User: How can a nanobody grip a helical surface where lysines and arginines mingle with acidic and hydrophobic side chains? The target is the Nop domain of Xenopus laevis Prp31.

Target: IAPNLSIIVGASTAAKIMGIAGGLTNLSKMPACNVMLLGAQRKTLTGFSSTSVLPHTGYIYHSEIVQSLPSDLHRKAARLVSAKCTLASRVDSFHENPEGKIGYDLKEEIERKFDKWQE

Starting nanobody: QVQLVESGGGMVQPGGSLRLSCAASGFRFRYKDMSWVRRAPGKGPEWVSTIDSLDGTTSYADSVKGRFTISRDNAKNTLYLQMNSLKPEDTALYYCTAIFGSDDGFDVSDVAYWGQGTQVTVSS

Predicted starting complex, target first:
Amino acid sequence: IAPNLSIIVGASTAAKIMGIAGGLTNLSKMPACNVMLLGAQRKTLTGFSSTSVLPHTGYIYHSEIVQSLPSDLHRKAARLVSAKCTLASRVDSFHENPEGKIGYDLKEEIERKFDKWQE
Amino acid sequence: QVQLVESGGGMVQPGGSLRLSCAASGFRFRYKDMSWVRRAPGKGPEWVSTIDSLDGTTSYADSVKGRFTISRDNAKNTLYLQMNSLKPEDTALYYCTAIFGSDDGFDVSDVAYWGQGTQVTVSS
Repeated sequence: IAPNLSIIVGASTAAKIMGIAGGLTNLSKMPACNVMLLGAQRKTLTGFSSTSVLPHTGYIYHSEIVQSLPSDLHRKAARLVSAKCTLASRVDSFHENPEGKIGYDLKEEIERKFDKWQE
Repeated sequence: QVQLVESGGGMVQPGGSLRLSCAASGFRFRYKDMSWVRRAPGKGPEWVSTIDSLDGTTSYADSVKGRFTISRDNAKNTLYLQMNSLKPEDTALYYCTAIFGSDDGFDVSDVAYWGQGTQVTVSS
């Protein structure tokens, strides 16, 4: 139902972030920094460190497109991908591009930035 | 076919103002981060300002902060640069650019499309 968003992060991650946001319209109104945190654990406990759960990481951080990069780039990638997902969700909420051309364009921009970072 | 066409350059005295415009076509302007880049005589490209496509967040090089204002009109597919308190150091060819993303700062390799540039000359 959200073709441009699903092209960027895959149908599974798209469904998760739409679900926790309360639907596509709500997701489309969120700032990108909030979209990046969807699915993140609440504030980490003071004075503890858990190697099993990274603080401030949400569904986008754990998505295949972000996890395909070396771990030192995951936060940077999550910010970029979240920005493009926010744009894509706005396109999808208005039904502007049901063929997904904008989603493919945004994904290509993401991939070019990923390539630049790993040069 | 992507086109970025700048206008509004010219000669102006120090302390003066100019407003540059950039008419965009051939791509979805509303969804593209945009920047102004300038090239002074004998120098390489220098980033001036960026405006993102999400919420219109702007950023500026330190050399122009407080003097220049970037803006966009998505209904007209037009990017603007209001340049106030111009100095001789602002003399350069000013390029309208569309970029792949603005989240990690500006780099020339981020430019997807370049305009032809419009000349700004600040001299007494």

Reply: It has to make up for the water it displaces, by pairing charges and fitting nonpolar surfaces together. All structures and outcomes here are computed, not measured. Numbering is sequential along each chain, with no antibody scheme, and each design is compared with the parent sequence, the best so far.

User: In the binder's CDR3, Phe100 rests against target Glu109, Arg112 and Lys113 and has a backbone hydrogen bond to Lys84, while Asp107 pairs with target Lys116. Is Phe100Leu with Asp107Ser beneficial, detrimental or neutral?

Reply: Detrimental, by prediction. No reliable pose emerges, so contacts cannot show which mutation is responsible.

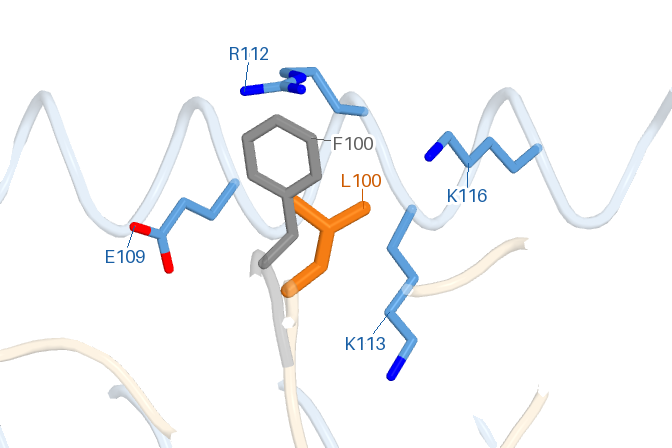
Phe100Leu, with the old side chain gray, the new one orange, and target Glu109, Arg112, Lys113 and Lys116 blue. These views use one predicted model apiece and draw its polar contacts as dashes; the discussion ignores those that don't recur across predictions.

User: Binder Gly101 makes a backbone hydrogen bond to target Lys113. How does Gly101Ala, together with Phe100Leu, alter recognition?

Reply: Predicted recognition worsens. The binder's placement is uncertain, which leaves the cause open.

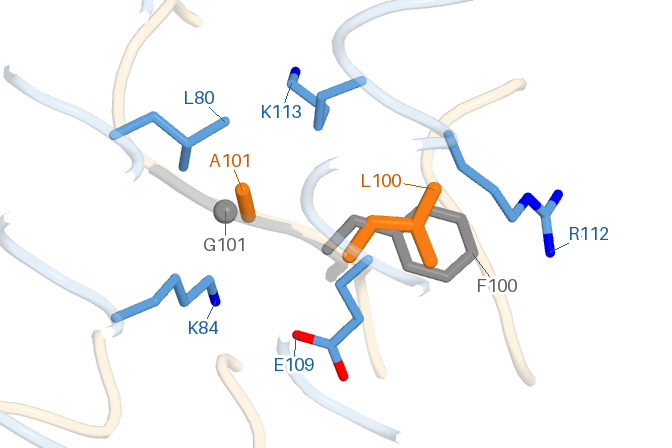
Phe100Leu and Gly101Ala, with target Leu80, Lys84, Glu109, Arg112 and Lys113.

User: Binder Lys32 forms a salt bridge with target Glu109. Binder Asp104 forms one with Lys113, touches Lys76 and hydrogen-bonds to Trp117. Would Lys32Tyr with Asp104Glu strengthen binding?

Reply: No, it is predicted to weaken greatly, with no dependable pose. Removing one charge and extending another may both disturb pairing.

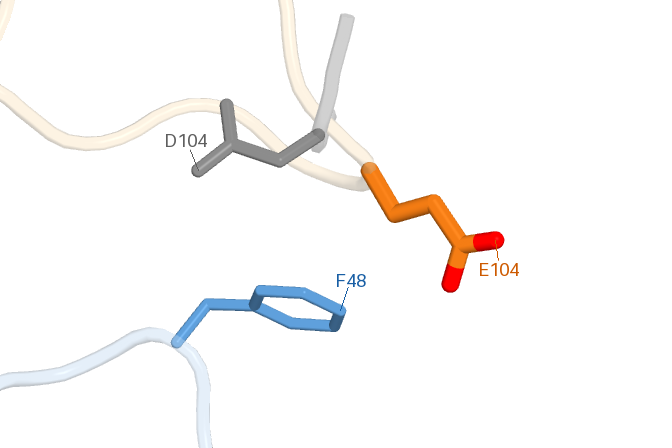
Asp104Glu with target Phe48, the old binder overlaid on the new pose.

User: Leu54, in CDR2, lies against target Ala83, Thr86 and Leu87, with a backbone hydrogen bond to Arg90. What label fits Leu54Glu plus Phe100Ser?

Reply: Strongly detrimental in the predictions, which settle on no clear complex. A carboxylate plausibly suits that largely nonpolar patch poorly, and serine offers less packing than phenylalanine, but neither effect is isolated.

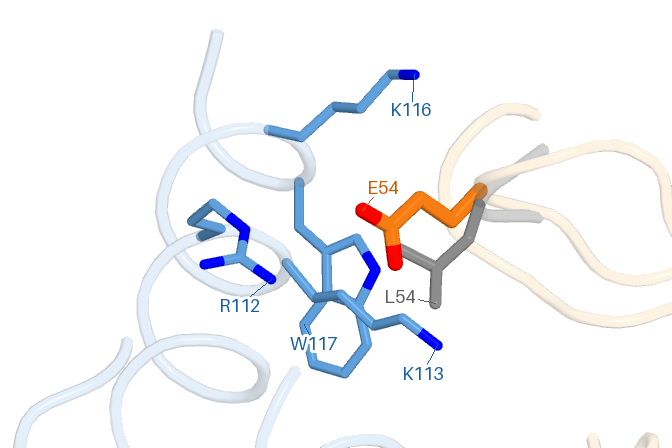
Leu54Glu with target Arg112, Lys113, Lys116 and Trp117, the old binder overlaid on the new pose.

User: Arg28, in CDR1, pairs with target Glu96 and touches Ile102. What does Arg28Phe with Phe100Leu do to recognition?

Reply: Modelled recognition improves, and both mutations enter the parent sequence. Phe28 gives up the salt bridge but stays on Ile102, and Leu100 keeps the old ring's contacts. Binder Asp104 and Asp110 lose packing against Trp117 and Lys113, respectively. An aromatic ring may suit nonpolar Ile102, though the gain belongs to the pair.

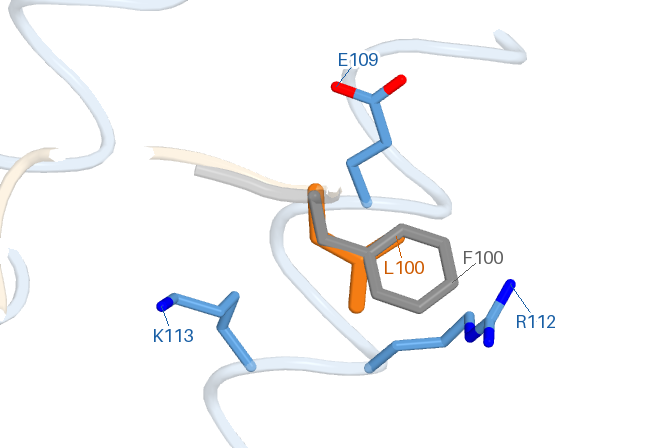
Phe100Leu with target Glu109, Arg112 and Lys113.

User: Binder Ser53 grazes target Leu87, and Asp104 still reaches target Lys76, Lys113 and Trp117. Would binding get stronger with Ser53Met and Asp104Gln?

Reply: No, it is expected to be far weaker, and the pose is unresolved. Added bulk in CDR2 or the missing charge in CDR3 could be responsible.

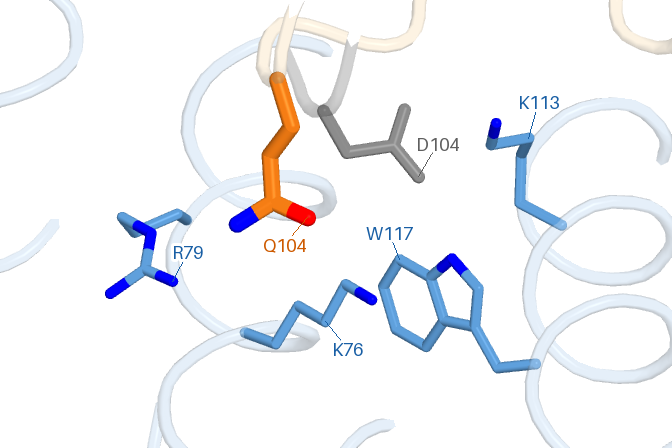
Asp104Gln with target Lys76, Arg79, Lys113 and Trp117.

User: Binder Lys32 still pairs with target Glu109, whereas Val111 in CDR3 has no lasting target contact. How would you classify Lys32Asn with Val111Thr?

Reply: As highly detrimental to predicted binding. No trustworthy pose appears. Asparagine cannot form the salt bridge, a plausible cause, although threonine might also affect the loop.

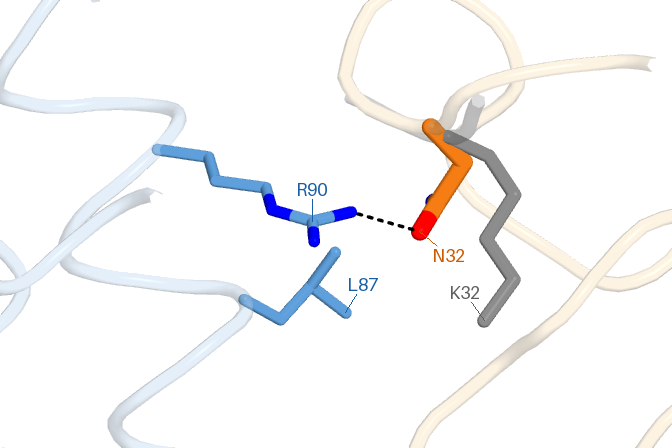
Lys32Asn with target Leu87 and Arg90, the old binder overlaid on the new pose.

User: Binder Gly101 now only brushes target Lys84 and Lys113, while Asp107 pairs with target Lys116. How do Gly101Ala and Asp107Leu affect recognition?

Reply: Computed recognition is about unchanged, so the parent sequence stays. Ala101 meets Lys113, Leu107 finds no steady partner, and binder Phe28 and Lys32 gain packing. Meanwhile, binder Asp104 loses its bonds to Lys113 and Trp117, and Leu54 leaves Ala83. The gains and losses may cancel.

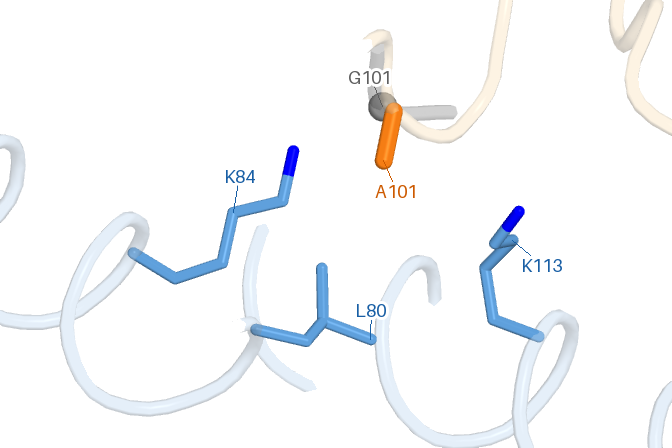
Gly101Ala with target Leu80, Lys84 and Lys113.

User: Tyr31, in CDR1, sits on target Val91 and Ile102 and hydrogen-bonds to Glu96. If the binder carried Tyr31Met, would it bind more strongly?

Reply: Yes, slightly, by prediction, and the mutation is kept. Met31 loses that hydrogen bond but adds Leu87 to its contacts, suggesting that a flexible nonpolar chain fits this patch. Elsewhere, binder Phe28 reaches target Lys101, and a backbone hydrogen bond from Gly101 to target Glu109 appears as Leu100 loses its bond to Lys84.

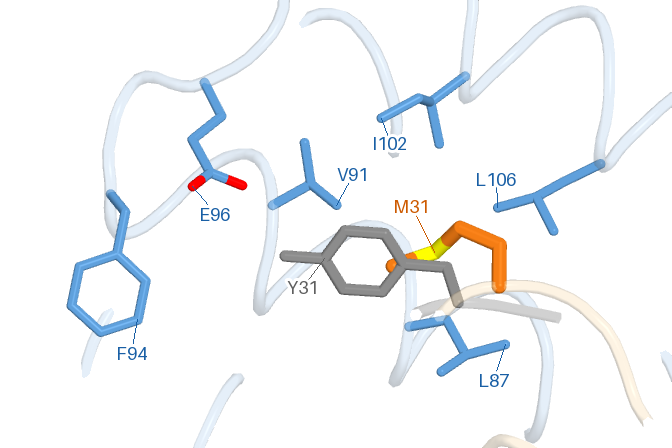
Tyr31Met with target Leu87, Val91, Phe94, Glu96, Ile102 and Leu106.

User: Binder Leu100 lies against target Glu109, Arg112 and Lys113, and Asp107 retains its bridge to Lys116. Is Leu100Asp with Asp107Asn beneficial, detrimental or neutral?

Reply: Predicted to be highly beneficial, so both join the parent sequence. Asp100 forms a salt bridge with Arg112, Asn107 has no stable contact, and binder Met31 trades Leu87 for Leu106. Like charges also approach, binder Asp100 near target Glu109 and binder Lys32 near target Arg112. These alternating charges may compensate for one another, though this design cannot separate the two mutations.

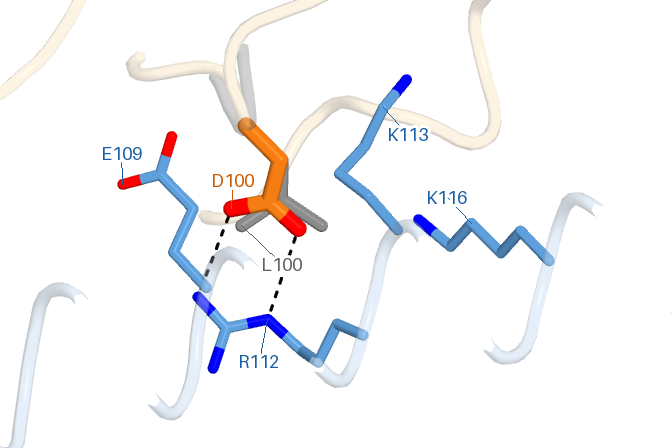
Leu100Asp with target Glu109, Arg112, Lys113 and Lys116.

User: With binder Asp100 paired to Arg112, Asp104 only skims target Lys76 and Trp117. How does recognition respond to Asp100Tyr with Asp104Trp?

Reply: It worsens sharply in the model. Tyr100 offers Arg112 a hydrogen bond in place of the salt bridge, Trp104 leans on Lys76, and binder Asp103 loses a salt bridge with target Arg79. The new packing probably cannot repay the lost charge pairs.

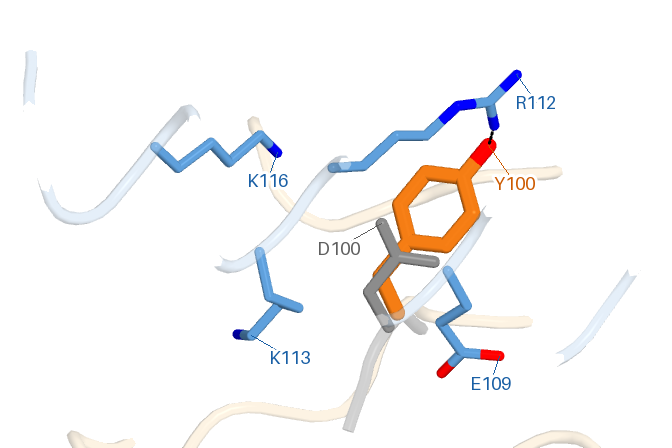
Asp100Tyr with target Glu109, Arg112, Lys113 and Lys116.

User: Would Asp100Tyr alone, replacing that same partner of Arg112, strengthen binding?

Reply: No, predicted binding weakens greatly. Tyr100 again touches Glu109 and hydrogen-bonds to Arg112, while binder Gly101 loses its backbone bond to Glu109. As the only mutation, it shows that position 100 matters, probably because a compact anion suits Arg112 better than a bulky neutral ring.

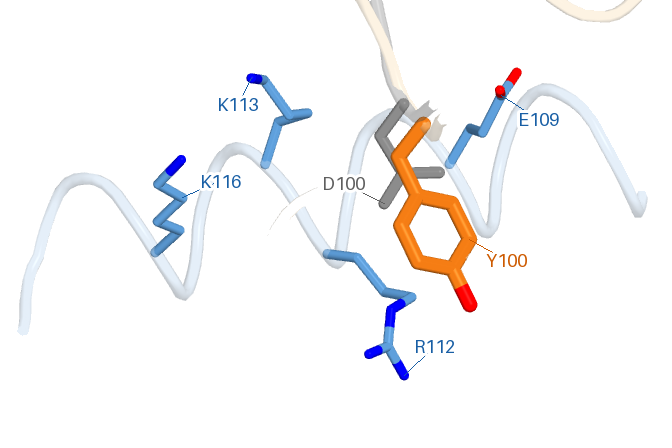
Asp100Tyr as a single mutation, with target Glu109, Arg112, Lys113 and Lys116.

User: Binder Lys32 bridges to target Glu109, close to Arg112. Which label does Lys32Arg earn?

Reply: Severely detrimental, as computed. Without a credible pose, contacts give no explanation. The charge is preserved, so the size or shape of arginine's broad tip may be the difficulty.

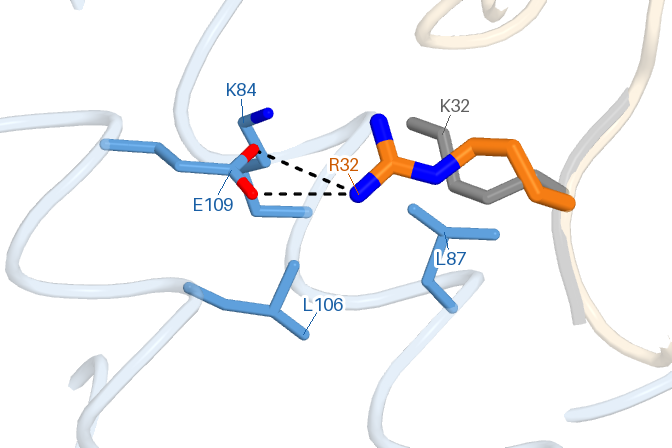
Lys32Arg with target Lys84, Leu87, Leu106 and Glu109, the old binder overlaid on the new pose.

User: Asp110, in CDR3, forms salt bridges with target Lys113 and Lys116. How does Asp110Glu alter recognition?

Reply: Predicted recognition becomes far worse. Glu110 touches both lysines but bridges only to Lys113. Binder Met31 loses Leu106, although Asp103 and Asp104 gain some packing. The extra methylene may put the carboxylate out of position for serving both lysines.

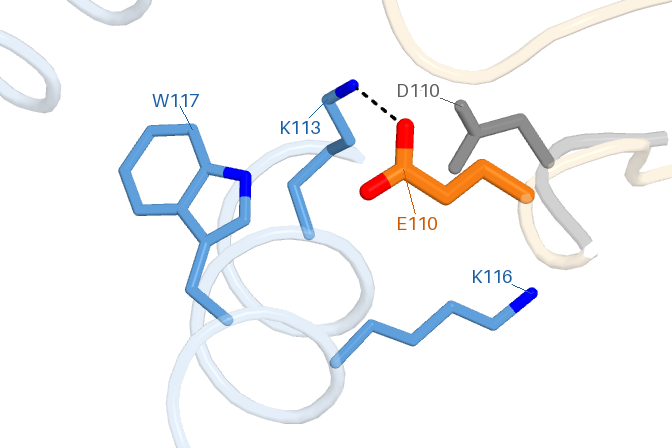
Asp110Glu with target Lys113, Lys116 and Trp117.

User: Which design ranks highest overall?

Reply: The one carrying Arg28Phe, Tyr31Met, Phe100Asp and Asp107Asn relative to the start. Its predicted binding is far better than the starting nanobody's, and its interface is modelled with confidence.

Sequence: QVQLVESGGGMVQPGGSLRLSCAASGFFFRMKDMSWVRRAPGKGPEWVSTIDSLDGTTSYADSVKGRFTISRDNAKNTLYLQMNSLKPEDTALYYCTAIDGSDDGFNVSDVAYWGQGTQVTVSS

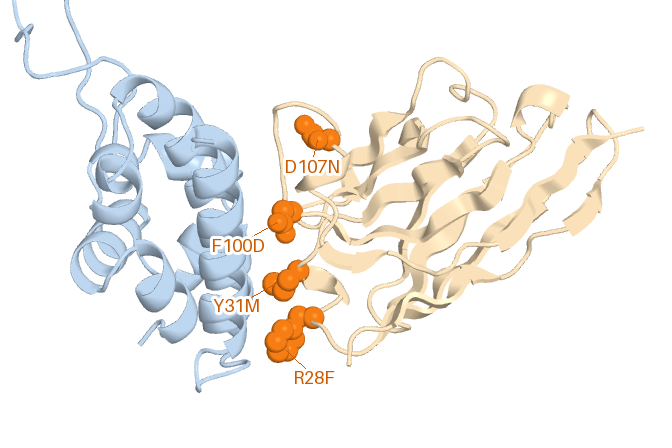
The whole complex, with the target pale blue, the binder pale orange and side chains that differ from the start as orange spheres.

User: What does this target want from a binder?

Reply: The predictions favor nonpolar side chains over its hydrophobic patch: binder Phe28 on Ile102 and Lys101, Met31 on Val91, Ile102 and Leu106, and Leu54 on Thr86 and Leu87.

Beside that patch, they favor charges of particular length and shape: lysine at binder position 32 for target Glu109, aspartate at 100 for Arg112, and aspartate at 110 for Lys113 and Lys116. Binder Arg30 and Asp103 add modelled salt bridges to Glu96 and Arg79, though neither position is varied here. The bridge from position 107 appears dispensable.

Designs with a charge at 54 or a replacement for Asp104 rank poorly, but always alongside another mutation, so those warnings are tentative. The predictions argue most clearly against tyrosine at 100, arginine at 32 and glutamate at 110. At those last two positions, even a swap that keeps the charge is predicted to be costly.